The starting design was a 75-residue minibinder, and its target was a nickel transport protein from Ferrimonas, possibly a single domain of it. All structures and outcomes described here came from structure prediction, and none was tested experimentally.

Target sequence: MITLKRFTVLASLALFSASALAHFPIMECWQSNDKVQCQAGWTDGGPAQNYPVTLYDYDDNQLAEQMTDAKSMVQFDKPDSDYYLLYDPSHETTIEVDGADVMLR

Starting design: QPPPDPSAGPVSDIFRDVMVEVVDEMRAARARGASEEELAELRAYVEEQRQRALAEASPDERQSIARYRRWAMRA

Computed backbone of the complex, before any changes:
């Protein structure tokens, strides 16, 4: 006798799909006039409020530090030198945004 | 503050080899007193190679490409 039991395998696979979302910090930055603006967040869509974002030159000197606001945003005066931004809210994954990747918007 | 480390993170072998070579060329040019115009040409070559690498880059590769750019610009 060959009895094929009904499987819930499809339902089990659907449940595992929902658990695939990662929770890592993300940040995007752009230039608007003479400012650099960044939107911080998490890969699961959560807000990133009141976290430090730090601006460095290419000699690794800290030029500025700002806390993300209620909209998870931060703003800097754009330096005249090459620069990068550092965002490390979890102390496990560091996000760097290089000034060469910051586009006019 | 964490320093950039171009040996960290993934990039293609081609991009890595090009960036190592251009850093050596920048250092050699500075040592022989090259003009700012010659150094600007090397920086433009770095930007060209960076754009080529970014066209195929994953998010993790984008940060590594940026670290190599910083390393080259500091040379």
């Amino acid at each position: 006798m060959i009895t094929l039991k009904r499987f819930t395998v499809l339902a089990s696979l659907a449940l595992f799909s929902a658990s695939a979302l990662a929770h890592f910090p993300i940040m995007e930055c752009w230039q608007s006039n003479d400012k650099v603006q960044c939107q911080a967040g998490w890969t699961d869509g959560g807000p990133a409020q009141n976290y430090p974002v730090t601006l460095y030159d290419y000699d690794d000197n800290q030029l500025a530090e700002q806390m993300t606001d209620a909209k998870s945003m931060v703003q800097f005066d754009k330096p005249d030198s090459d620069y990068y931004l550092l965002y490390d809210p979890s102390h496990e994954t560091t996000i760097e945004v290089d000034g060469a990747d910051v586009m006019l918007r | 503050q964490p320093p950039p480390d171009p040996s960290a993170g993934p990039v293609s072998d081609i991009f890595r080899d090009v960036m190592v070579e251009v850093v050596d060329e920048m250092r050699a040019a500075r040592a022989r007193g090259a003009s700012e115009e010659e150094l600007a040409e090397l920086r433009a070559y770095v930007e060209e190679q960076r754009q080529r690498a970014l066209a195929e880059a994953s998010p993790d590769e984008r940060q590594s490409i940026a670290r190599y750019r910083r390393w080259a610009m500091r040379a």

The binder sat mainly on its third helix, which lay across an acidic target surface bearing Tyr58 and Tyr84. Along that helix, Gln63, Ala66, Arg67, Arg69, Arg70, Met73 and Arg74 met the target's strands and loops. From the second helix, Arg50 reached the target's helical residues Ala100 and Asp101.

The first variant was Gln63→Arg, in the third helix, where the glutamine hydrogen-bonded to the backbone of the target's Glu96. Its predicted affinity decreased, and the starting design was kept. The arginine variant had no reliable placement on the target. A positive charge might seem suited to an acidic surface, but this long side chain probably fitted poorly so close to the target's backbone.

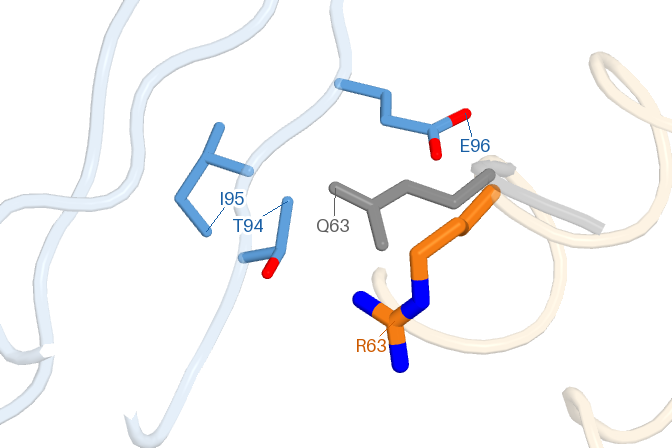
Gln63→Arg overlaid on the earlier design's pose near target Thr94, Ile95 and Glu96, with the old side chain gray, the new one orange and target residues blue. Only one of the repeated predictions is pictured each time, with dashes for its possible hydrogen bonds; only those that persist from model to model count as bonds in the text.

Ala66→Asn replaced a small third-helix residue that rested against the target's Asp98. The variant was predicted to gain affinity and became the best design so far. Asn66 still lay against Asp98 and added a hydrogen bond to the target's Asp101, while the binder's Arg50 stopped packing on target Ala100. The gain may have come from the amide, which can donate a hydrogen bond where a methyl group cannot.

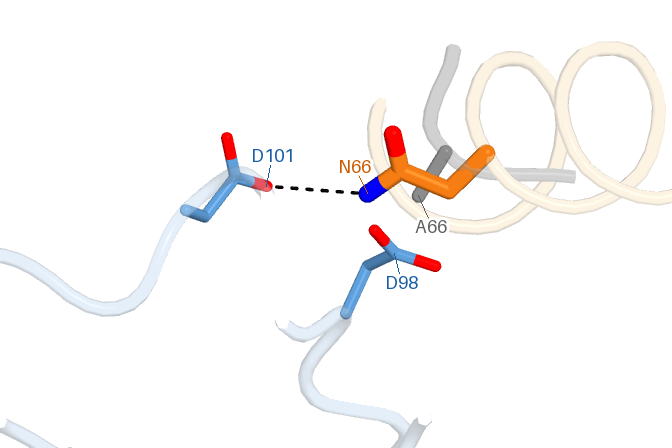
Ala66→Asn with target Asp98 and Asp101.

Arg67→Glu reversed the charge of a third-helix residue that formed a salt bridge with the target's Glu96. With this mutation, the binder was expected to grip far more loosely than the best design so far, and it was set aside. No dependable binding arrangement emerged. Facing one carboxylate with another likely turned attraction into repulsion.

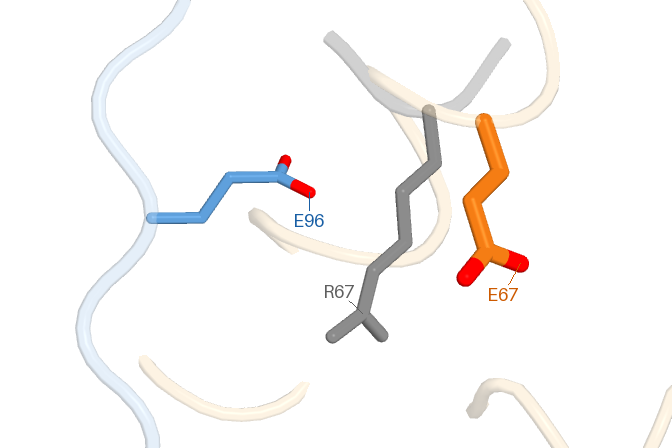
Arg67→Glu with target Glu96.

Arg70→Lys came one helical turn further along, where the arginine packed against the target's Tyr58 and Tyr84 and paired with its Glu96. Introducing lysine sharply lowered predicted binding, so Arg70 stayed. The variant's position on the target was uncertain even though the charge was conserved. Arginine's flat guanidinium group can lie against aromatic rings while bonding to a carboxylate, a combination that lysine's compact amine probably could not reproduce.

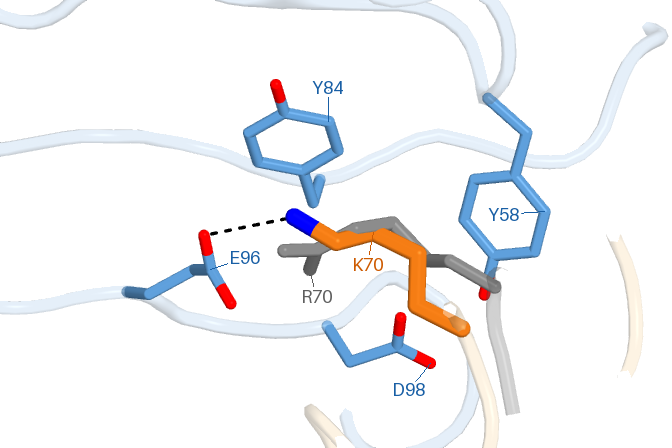
Arg70→Lys with target Tyr58, Tyr84, Glu96 and Asp98.

In the second helix, Leu54→Tyr altered a residue that only grazed the target's Asp101. Built into the best design so far, the mutation greatly loosened modelled binding and was dropped. The complex had no well-defined pose. So faint an original contact does not explain the loss, though the large ring may have disturbed the binder's own helix packing.

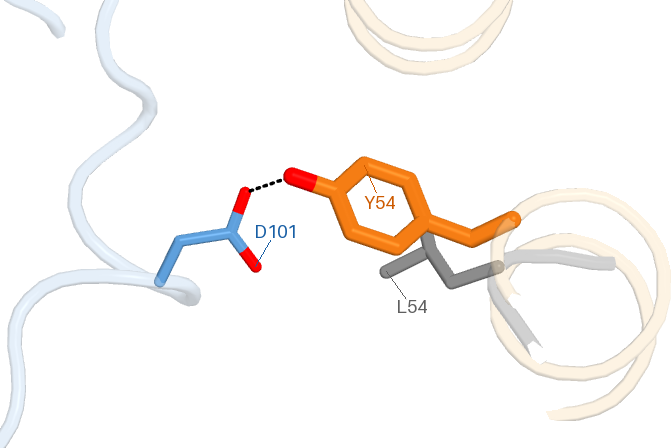
Leu54→Tyr with target Asp101.

Arg69→Ala shortened a third-helix side chain that hydrogen-bonded to the target's Tyr58, packed against Tyr58 and Ala100, and formed salt bridges with Asp82 and Asp98. Compared with the best design so far, the variant came out far worse in predicted binding, and Arg69 was retained. The model could not place it with confidence. Alanine has neither the reach nor the charge for those interactions, so the mutation likely removed a central anchor.

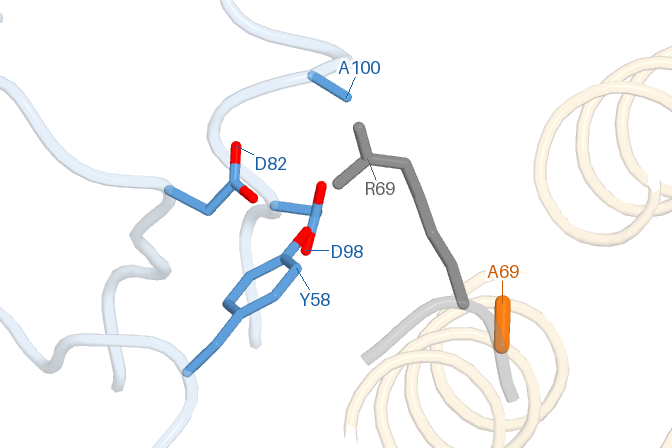
Arg69→Ala with target Tyr58, Asp82, Asp98 and Ala100.

Arg70→Met returned to the arginine that lay against the target's Tyr58 and Tyr84 and bridged to Glu96. This variant's computed affinity fell steeply, and it was not carried forward. Again, no trustworthy pose was found. Methionine offered a long, packable chain without charge, whereas lysine had offered charge without the flat end group. Together they suggested that this site needed both features.

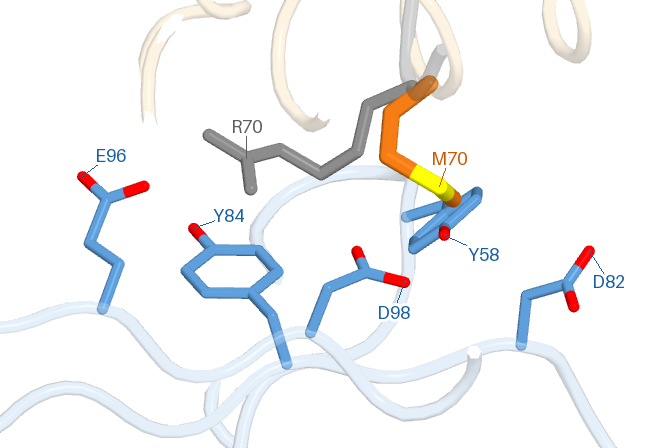
Arg70→Met overlaid on the earlier design's pose, with target Tyr58, Asp82, Tyr84, Glu96 and Asp98.

Gln63→Asn trimmed a methylene from the glutamine, which by this stage hydrogen-bonded to the backbone of the target's Thr94 and Glu96 and packed on Ile95 and Glu96. The variant was predicted to gain a great deal of affinity and became the best design so far, now carrying Ala66→Asn/Gln63→Asn. Asn63 kept the backbone hydrogen bonds and the packing on Glu96, but no longer rested on Ile95. Elsewhere, the binder's Asn66 lost its hydrogen bond to target Asp101, and Arg69 lost its salt bridge to target Asp82.

These contacts alone do not explain the gain. Plausibly, the shorter amide made the same backbone bonds with less flexibility to give up, which would also fit the poorer result with the longer arginine.

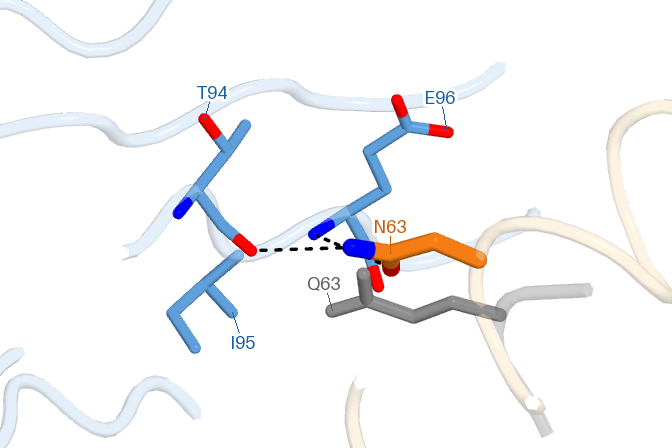
Gln63→Asn with target Thr94, Ile95 and Glu96.

Ala8→Val lay in a loop near the binder's N-terminus, where the alanine had no persistent contact with the target. The mutated binder was expected to grip about as tightly as the best design so far, which remained in place. Valine made no lasting contact either, so the position was probably too remote for this small change to matter.

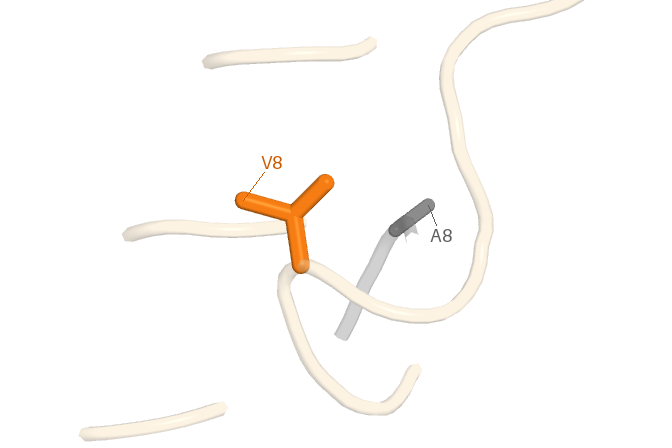
Ala8→Val, with no target residue near enough to be drawn.

Leu54→Val revisited the second-helix leucine that brushed the target's Asp101. Introducing valine lowered predicted binding, and the leucine was kept. Val54 had no regular contact with the target. Since both a larger and a smaller residue had done worse, leucine may have been the right size to support the binder's helices, although the target contacts could not establish this.

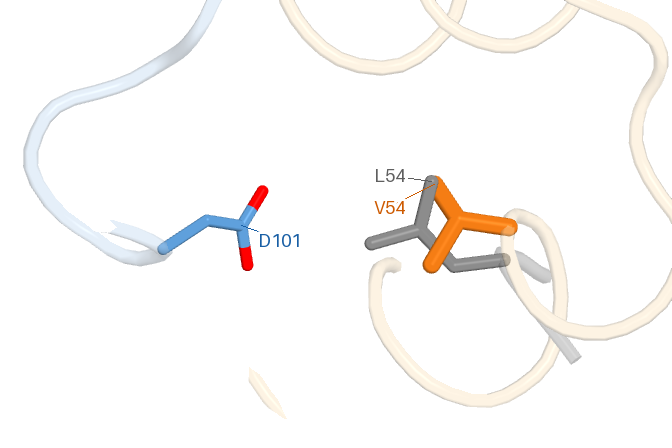
Leu54→Val with target Asp101.

Arg50→Val replaced the second-helix arginine that formed a salt bridge with the target's Asp101. Engineered into the best design so far, it roughly preserved modelled binding and was not adopted. Val50 made no sustained target contact, but other binder residues adjusted. Gln51 gained a hydrogen bond to target Asp101, and Glu47 came close to that same like-charged residue. Arg69 gained packing on target Asp98 and lost its hydrogen bond to Tyr58. The Arg50 salt bridge therefore seemed dispensable here, perhaps because Gln51 partly stood in for it.

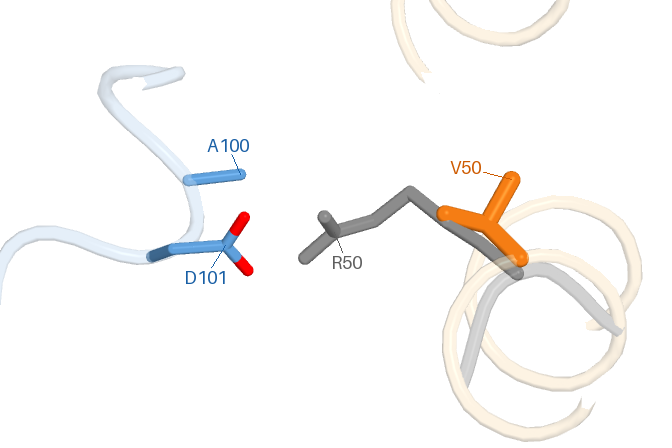
Arg50→Val with target Ala100 and Asp101.

Arg50→Lys put a different positive residue in place of the arginine paired with the target's Asp101. Set against the best design so far, its predicted binding was far worse, and it was discarded. The variant had no convincing placement. Losing the salt bridge could hardly be the whole cause, because valine had been tolerated without it, and the contacts left the difference unexplained.

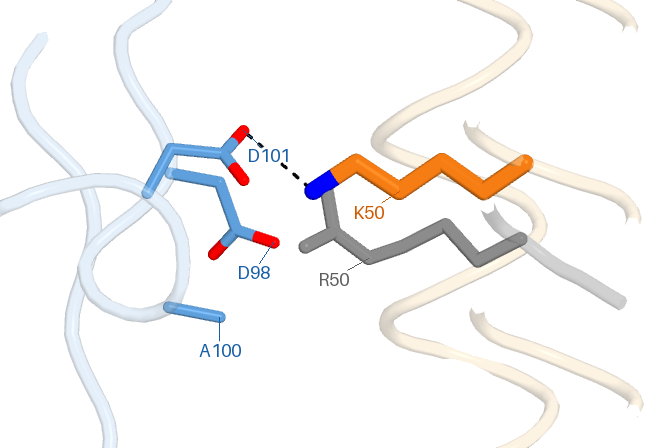
Arg50→Lys with target Asp98, Ala100 and Asp101.

Glu47→Arg reversed the charge of a second-helix residue that made only glancing contact with the target's Ala100. The variant's predicted affinity decreased greatly, so Glu47 stayed. Its pose could not be resolved reliably. The old contact offers little explanation, but an arginine one turn from the binder's Arg50 may have replaced a helpful attraction within the helix with repulsion.

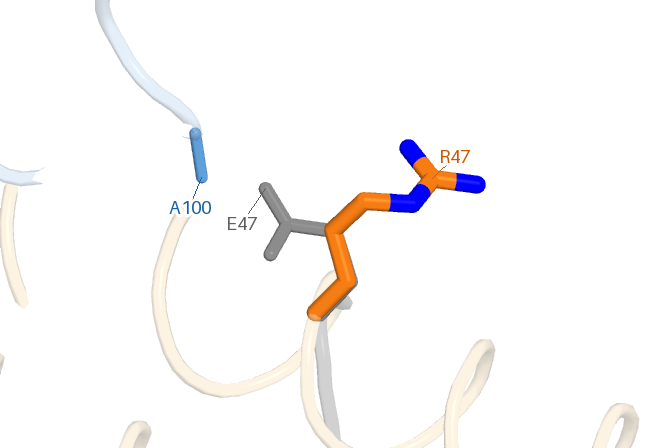
Glu47→Arg overlaid on the earlier design's pose, with target Ala100.

Arg50→Phe exchanged the salt-bridge partner of the target's Asp101 for an aromatic residue. This variant was predicted to lose much of its affinity and was rejected. No secure pose was obtained. A bulky nonpolar ring may have been awkward beside the aspartate, but neither size nor charge alone explains a position that accepted arginine and valine while disfavoring lysine and phenylalanine.

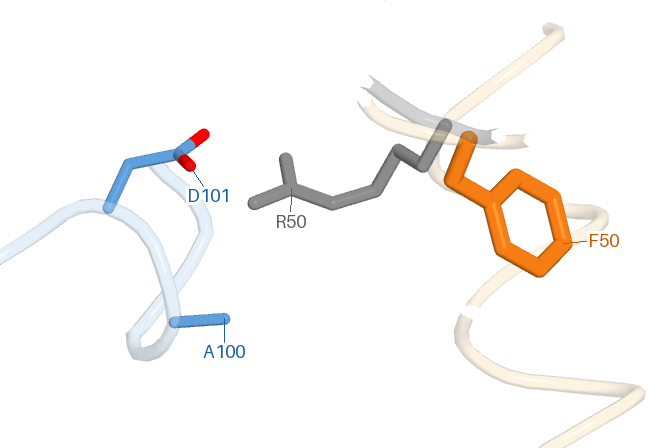
Arg50→Phe with target Ala100 and Asp101.

Met73→Phe sat near the end of the third helix, where the methionine packed against the target's Tyr58. With phenylalanine there, the binder was expected to grip more tightly, and the variant became the best design so far. Phe73 also packed on Tyr58, while the binder's Arg69 regained its salt bridge with target Asp82 and stopped packing on Ala100. A rigid aromatic ring likely matched the tyrosine better than a flexible methionine did.

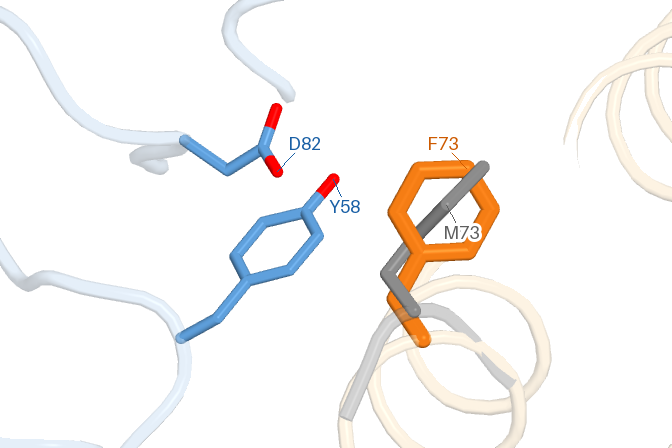
Met73→Phe with target Tyr58 and Asp82.

Phe73→Ile replaced the ring lying against the target's Tyr58 with a branched aliphatic side chain. Introducing it lowered predicted binding, and Phe73 was retained. Ile73 still packed on Tyr58, so merely touching the tyrosine was not enough. Phenylalanine's advantage over both methionine and isoleucine suggested a preference for a broad aromatic surface.

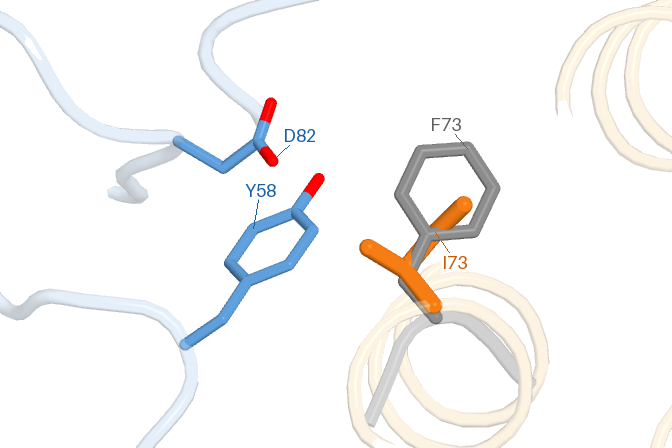
Phe73→Ile with target Tyr58 and Asp82.

The best design overall carried Gln63→Asn/Ala66→Asn/Met73→Phe. Its predicted binding was far better than that of the starting design, and its interface was modelled with confidence.

Final design: QPPPDPSAGPVSDIFRDVMVEVVDEMRAARARGASEEELAELRAYVEEQRQRALAEASPDERNSINRYRRWAFRA

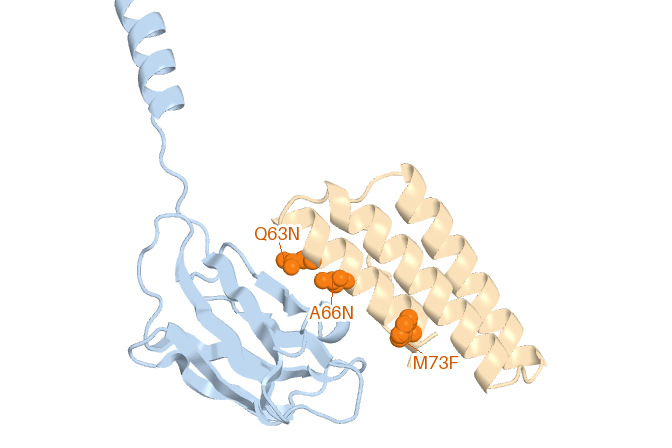
The whole final complex, with the target pale blue, the binder pale orange and the side chains that differ from the start as orange spheres.

For this target, the predictions favored a helix presenting arginines to the acidic surface: Arg67 toward the target's Glu96, Arg69 toward Asp82, Asp98 and Tyr58, and Arg70 against Tyr58, Tyr84 and Glu96. The binder's Arg74 also bonded to target Asp60 and the Tyr58 backbone, though it was never varied. Around this core, the predictions favored a short amide at binder position 63 for the backbone of target Thr94 and Glu96, asparagine at 66 beside Asp98, and an aromatic ring at 73 against Tyr58. In the second helix, they favored keeping Glu47 and Leu54, with arginine or valine at 50 but not lysine or phenylalanine. They argued against an acid at 67, truncation at 69, lysine or methionine at 70, and adding arginine at 47 or 63 simply because the target is acidic.